# Mutating a minibinder against a PTS EIIB protein

The target is a PTS EIIB type-2 domain-containing protein from Bacilli.

Target sequence: MNILTVCGMGSGSSLILKMNVDEILEAEGRDAEVEACDIGSVGAHSADLILATRDFKDPLEEYSVDKIFLGNVVDKVAIKKELDKYFEGKGN

Starting binder: SAAKRLKRERARTLIDILRNDARKMLAGDRSKEVKKVIGDAFEFLRQVAERVTPRLARFIKREEKKFLANIGKADEILDKIEKIFNKAVDNN

Predicted starting complex, target first:
């Protein structure tokens, strides 16, 4: 499974989000690949799931990939809750 | 140990993000986006530091204040943070 974390140009927020997702997946024993990229590079990646902040909802609409939108890239509890919800729904 | 190596690698990544965004500020980019990334990176760095020792987290918080007060000394401050962070990880 390939997860893409997306931010504005300069990649700082997507890297921070990637690191939080990596920590959560490690703690849950999940085997997924996580890559960070900026919004301009999304089309060059193959992904099953995109994580981004809500500011990117409109620019990401053109991609049919599953999406999770977060309010805060350092809120590990909120990120975990959204990931857990996704993985439970995906298993349906 | 693998746990110590992961903490050092996460700290290095966060320090690289901070160095990059300090360079943006020195080049004149004082946007809310750059400031948010700096805040988020220091917040994550403090979280990792707290898992090592509370004393390290307090040190990081003090250095963050110096960083924000004088962006021209960012490289010096970040070099000090990395050195002290790695030493604390090695000793704990």

All structures and outcomes here are computational predictions, not experimental measurements.

## Trial 1: R10E, E33Q

With R10E and E33Q, the binder is predicted to bind about as well as the start, which remains the working design. On helix 1, R10 lies against the target's M19 and forms salt bridges with its E23 and E26. Glutamate keeps the packing but puts a negative charge beside E23, so those bridges seem dispensable. On helix 2, E33Q removes only a glancing contact with target G8.

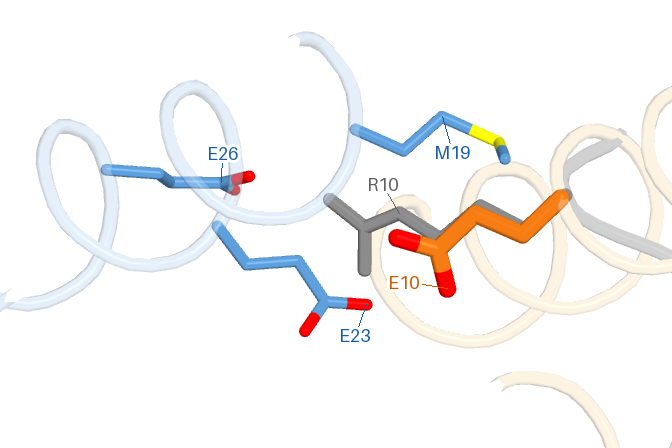
R10E, with the old side chain in gray, the new one in orange, and target M19, E23 and E26 in blue. Here and below, any dashes link polar atoms that lie close in one sampled model; the discussion ignores those that don't recur across predictions.

## Trial 2: I17M, D40M

I17M and D40M together are predicted to make binding far worse. In the working design, I17 on helix 1 rests on the target's L15, and D40 on helix 2 meets its loop residues V73 and V74. The variant cannot be placed reliably on the target. Flexible methionines may fit poorly where a branched side chain and a short acid sit, though either mutation could be responsible.

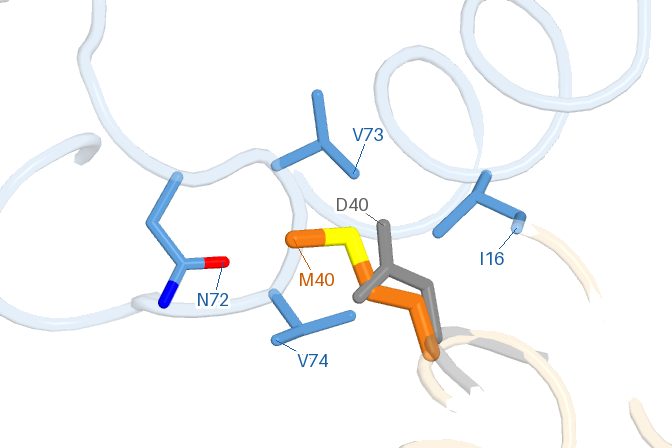
D40M, with the variant laid onto the working design's pose, beside target I16, N72, V73 and V74.

## Trial 3: A41L, F44N

The variant carrying A41L and F44N is predicted to bind far worse, and its position on the target is uncertain. Both sites are on helix 2, where F44 covers the target helix at M19, N20 and E23, and A41 grazes target I16. Asparagine gives up a broad hydrophobic ring, while leucine may crowd a space suited to alanine.

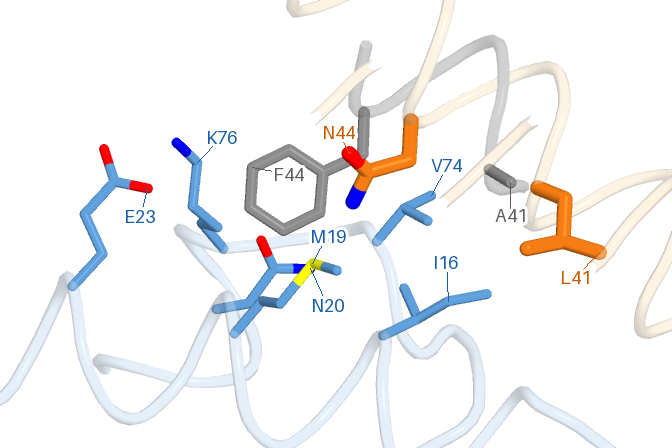
F44N and A41L among target I16, M19, N20, E23, V74 and K76.

## Trial 4: N20M, A41I, E43N, R51M

Combining N20M, A41I, E43N and R51M gives much worse predicted binding, with no dependable pose. Beforehand, the binder's N20 and A41 just reach target G10 and I16, E43 leans on target V74, and R51 pairs with target E23. Methionine cannot make that salt bridge, and larger side chains at 20 and 41 may not fit, but these effects cannot be separated.

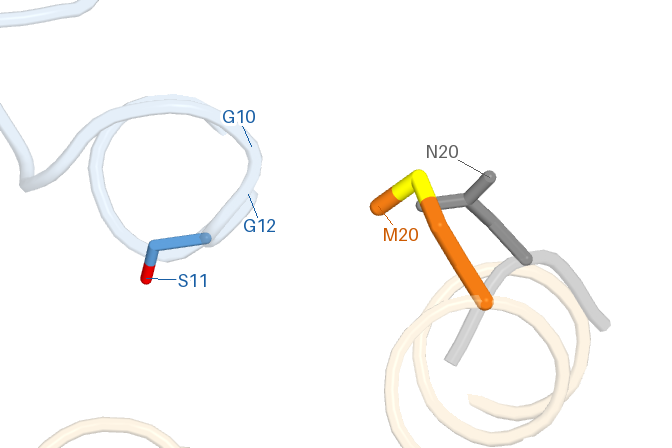
The binder's N20M beside target G10, S11 and G12.

## Trial 5: I17Y, E43I

After I17Y and E43I, the binder is predicted to bind worse. Locally, little looks amiss: Y17 keeps target L15 and adds G12, and I43 sits on target V74 as the glutamate does. Farther along helix 1, however, R10 no longer packs against target M19 and E23. The bulky tyrosine may be changing how that helix sits.

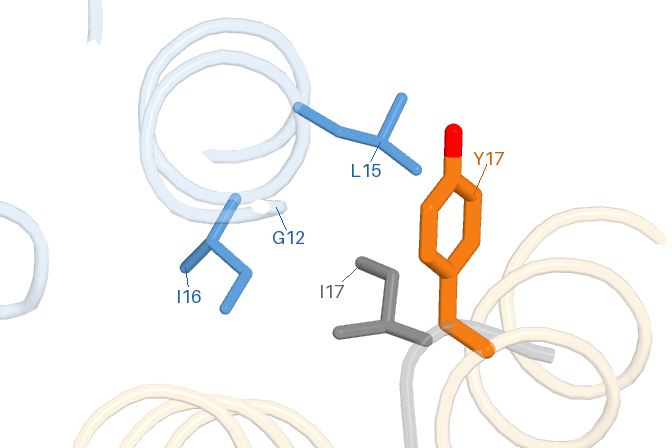
I17Y next to target G12, L15 and I16.

## Trial 6: R10Q, V37D

R10Q with V37D is predicted to bind better, and this becomes the working design. On helix 2, V37 simply rests against target G12, whereas D37 hydrogen-bonds to target S11, S13 and the G12 backbone. A glycine- and serine-rich loop leading into a helix offers hydroxyls and backbone amides, a natural setting for a carboxylate. Q10 stays on target M19 and trades its salt bridges for a hydrogen bond to E23. The aspartate's chemistry is persuasive, but both mutations may contribute.

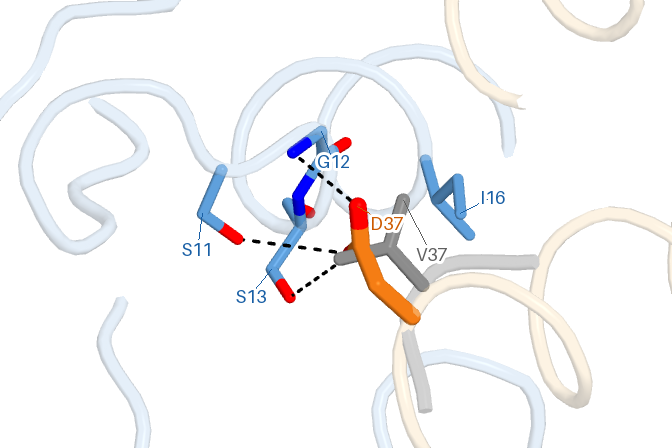
V37D with target S11, G12, S13 and I16.

## Trial 7: K24N, D40I

Introducing K24N and D40I makes predicted binding far worse. K24 reaches from helix 1 to hydrogen-bond with the backbone of target G10, and the shorter asparagine loses that link. I40 contacts target I16 and V73 but leaves V74, while nearby D37 loses its bond to target S13. The new hydrophobic contact apparently fails to repay the polar ones lost around this loop.

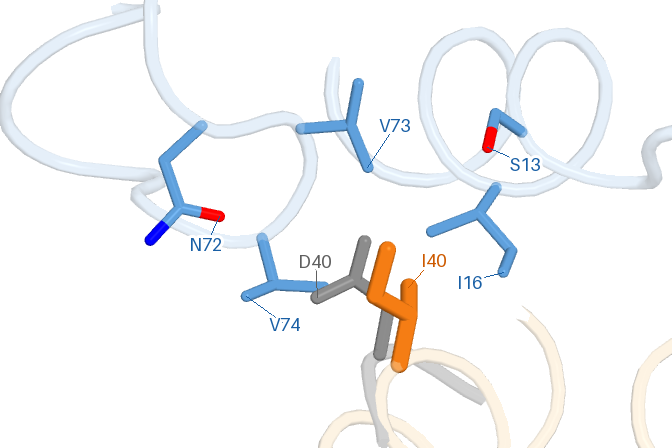
D40I amid target S13, I16, N72, V73 and V74.

## Trial 8: Q10N, D37Q

The Q10N and D37Q variant is predicted to bind worse. N10 still touches target M19 but, being shorter, drops the hydrogen bond to E23. Q37 bonds to target S11 and the backbone of G12 and S13, and the binder's F44 gains contact with target E23. Since the loop remains well engaged, the cost may lie in the reduced reach at 10 or the extra length at 37.

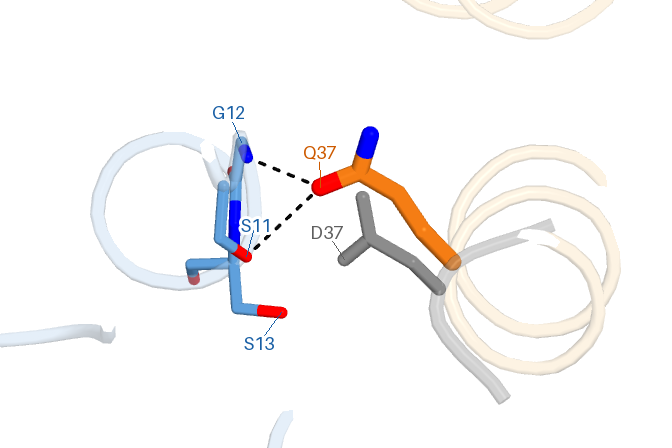
D37Q alongside target S11, G12 and S13.

## Trial 9: L14F, N20Y

With L14F and N20Y, predicted binding is much worse, and no clear binding arrangement emerges. Both mutations put aromatic rings on helix 1, where L14 lies against target M19 and the binder's N20 skims target G10. There may be too little room for them, although no reliable contacts are available to confirm a clash.

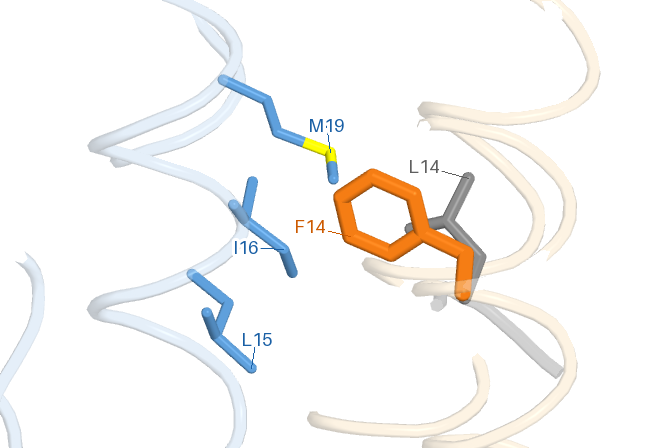
L14F facing target L15, I16 and M19.

## Trial 10: Q10V, F44I

Q10V plus F44I yields a binder predicted to bind far worse. It also docks differently: position 10 moves from target M19 and E23 to L15 and I16, and position 44 from target M19 and N20 to I16 and V74. Valine cannot supply glutamine's hydrogen bond, and isoleucine lacks the ring's flat face. Hydrophobicity alone seems insufficient to hold the original alignment.

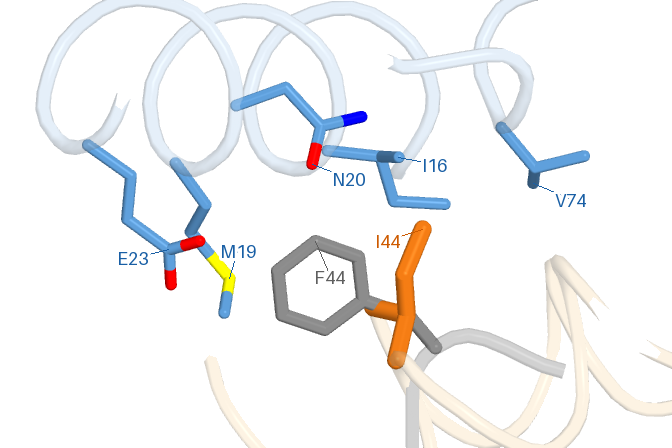
F44I with target I16, M19, N20, E23 and V74.

## Trial 11: D37T, R51K

D37T and R51K leave predicted binding essentially unchanged, so neither is kept. T37 retains a hydrogen bond to target S13 and rests on G12, giving up the bonds to S11 and the G12 backbone. On helix 2, K51 preserves the salt bridge to target E23. A short, neutral polar residue thus appears workable at 37, at least in this pairing.

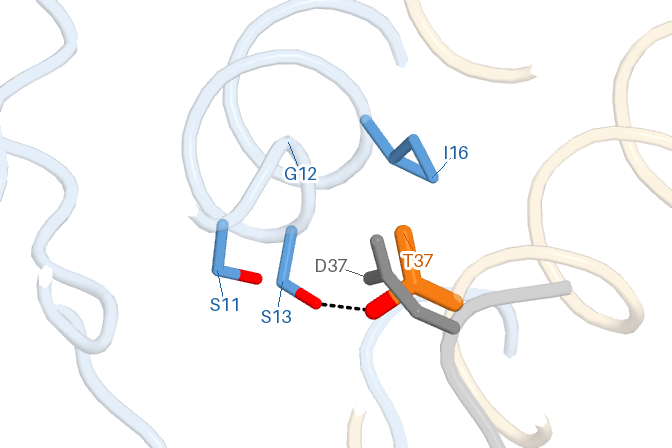
D37T near target S11, G12, S13 and I16.

## Trial 12: Q10Y, K36Q, A41S, F44R

The combination of Q10Y, K36Q, A41S and F44R is predicted to bind far worse and has no trustworthy pose. K36 and A41, on helix 2, only brush target N72 and I16, whereas Q10 and F44 both lie on target M19. A bulky tyrosine and a charged arginine could disrupt the packing around that methionine, though the smaller mutations may matter too.

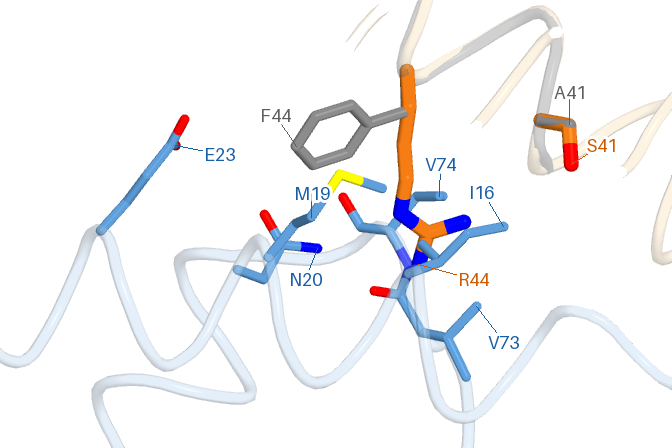
F44R and A41S, with the variant laid onto the working design's pose, near target I16, M19, N20, E23, V73 and V74.

## Trial 13: I17Y, D40M

Pairing I17Y with D40M leads to far worse predicted binding and leaves the docking unresolved. In the working design, I17 nestles among target G12, L15 and I16, and D40 meets target V73 and V74. Y17 still allows a pose in trial 5, while both variants with M40 lack one. That casts suspicion on the methionine without isolating it.

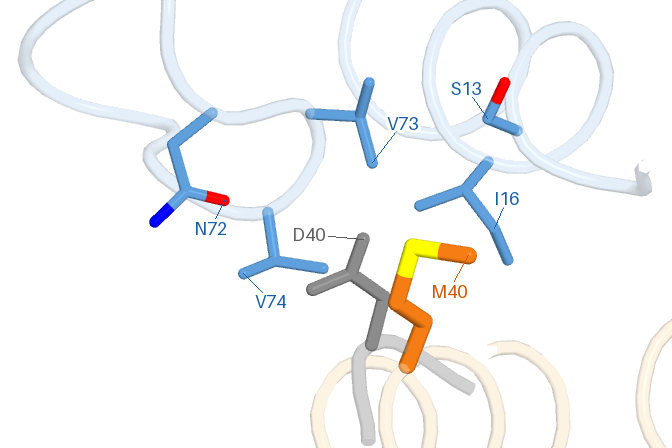
D40M beside target S13, I16, N72, V73 and V74.

## Trial 14: K24Q, F44Y

Carrying K24Q and F44Y, the binder is predicted to bind about equally well, and the working design stands. Q24 keeps the hydrogen bond to the target's G10 backbone that the shorter asparagine misses. Y44 preserves the ring's packing against target M19 and N20 and adds a hydrogen bond to E23, with no evident net benefit.

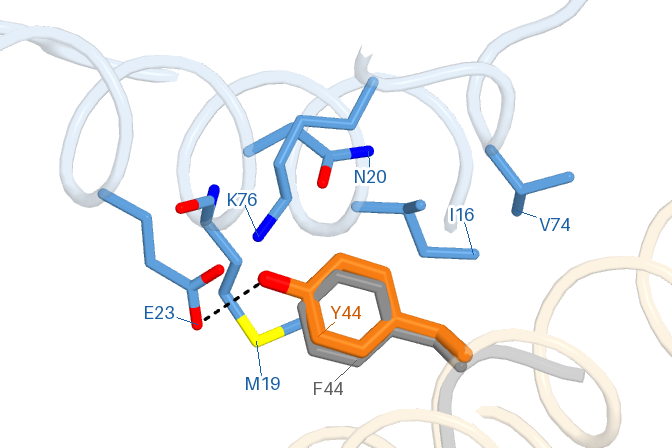
F44Y among target I16, M19, N20, E23, V74 and K76.

## Trial 15: E33M, D40E, G72D, K80D

E33M, D40E, G72D and K80D give a variant predicted to bind better, and all are carried forward. E40 keeps the contact with target V73 and V74, and its extra methylene lets it hydrogen-bond to S13, a partner that D37 gives up. The binder's L14 and F44 also gain contact with target I16. M33 only grazes target M9 and S11, while D72 in a binder loop and D80 on helix 4 make no lasting contact. E40 offers the most visible explanation, but it is not tested alone.

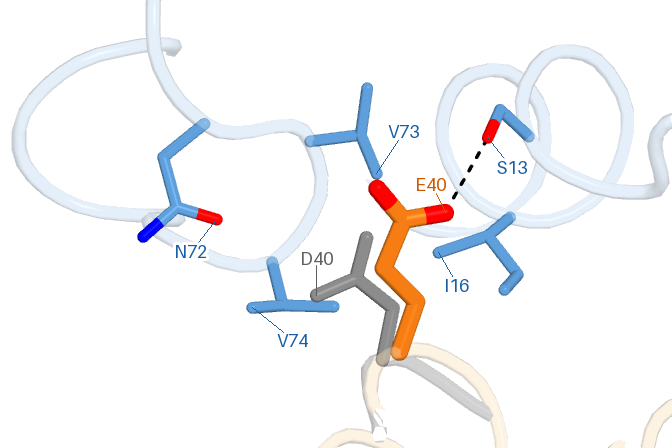
D40E with target S13, I16, N72, V73 and V74.

## Trial 16: L14V, N92Q

With L14V and N92Q, the binder is predicted to bind far better and becomes the new working design. The contacts do not explain this. L14 packs against target I16 and M19, which V14 scarcely reaches, and the binder's C-terminal residue 92 has no stable contact in either form. A smaller side chain at 14 might ease crowding, consistent with the L14F variant, but that is conjecture.

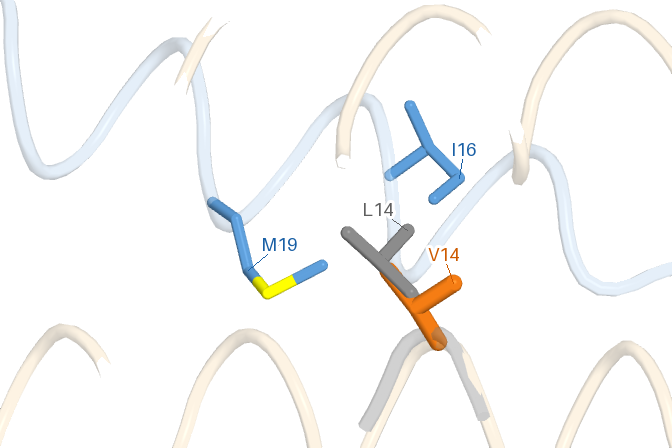
L14V opposite target I16 and M19.

## Trial 17: D37E, Q47S

D37E together with Q47S is predicted to bind worse. In the working design, D37 bonds to target S11 and, once again, S13. E37 keeps these bonds and adds others to the backbone of G12 and S13, but the binder's E40 loses S13, so the glutamates may be competing. Farther along helix 2, S47 loses the hydrogen bond that Q47 makes to the target's V74 backbone. E40 gains packing on V74, and F44 exchanges target I16 for E23. The additions apparently do not offset the losses.

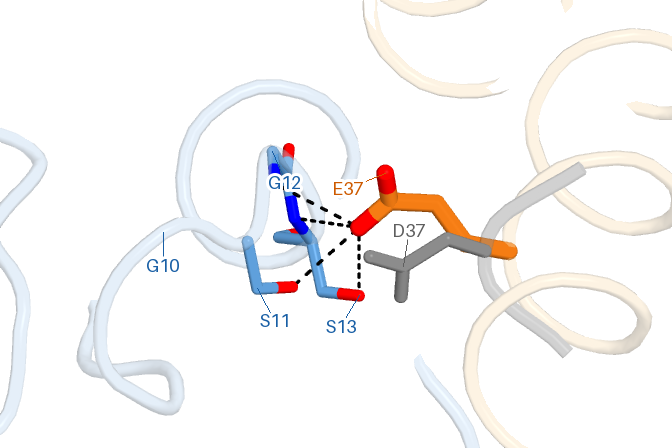
D37E beside target G10, S11, G12 and S13.

## Trial 18: D37T, F44K

For D37T and F44K, predicted binding is worse, and neither is kept. T37 bonds to target S11 and touches G12 but loses S13. K44 still lies across target I16, M19 and N20, adding a hydrogen bond to N20 and a salt bridge to E23, while the binder's V14 settles onto M19. Because D37T is tolerated in trial 11, the lost ring is the likelier cause: partly burying a charge may cost more than its new bonds return.

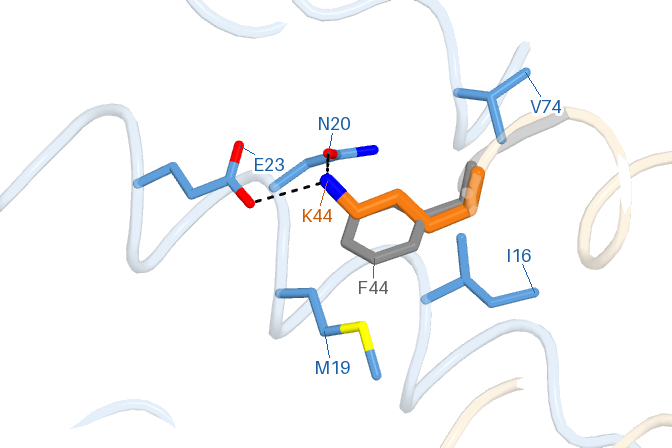
F44K with target I16, M19, N20, E23 and V74.

## What this target wants from a binder

The best design overall comes from trial 16 and is predicted to bind far better than the start. It carries R10Q, L14V, E33M, V37D, D40E, G72D, K80D and N92Q.

Final binder: SAAKRLKREQARTVIDILRNDARKMLAGDRSKMVKKDIGEAFEFLRQVAERVTPRLARFIKREEKKFLANIDKADEILDDIEKIFNKAVDNQ

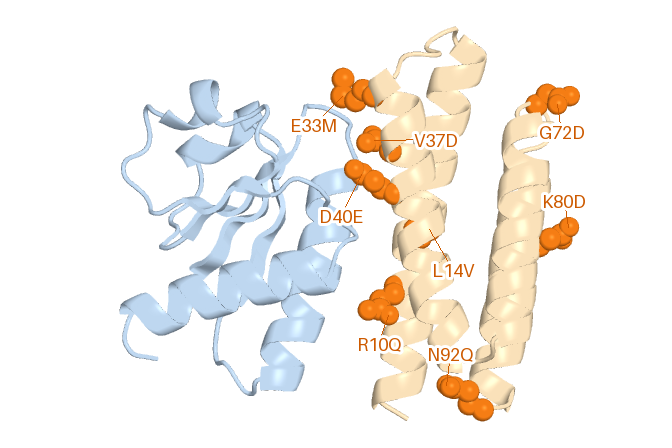
The final complex, with the target in pale blue, the binder in pale orange, and side chains that differ from the start as orange spheres.

Since mutations always come in groups, each positional preference is an inference. Against the target helix bearing L15, I16 and M19, the predictions favor close hydrophobic packing: an aromatic ring at binder position 44, either phenylalanine or tyrosine, and isoleucine at 17, supported by the unvaried T13. Their neighbors appear best kept small and nonpolar, with valine at 14 and alanine at 41.

Along the target's G10 to S13 stretch, they favor hydrogen-bonding groups of suitable length. That means a short polar residue at binder position 37 (aspartate, with threonine tolerated once), glutamate at 40, and lysine or glutamine at 24. At the edges, the binder's E43 and Q47 engage target V74, while Q10 and a positive residue at 51 engage target E23.

The predictions disfavor variants that remove the ring at 44, put a hydrophobic residue at 40, lengthen 37, shorten 24 or 47, or add bulk at 14, 17, 20 or 41. Extra hydrogen bonds or salt bridges do not by themselves ensure better predicted binding, so each is best judged alongside the contacts it displaces.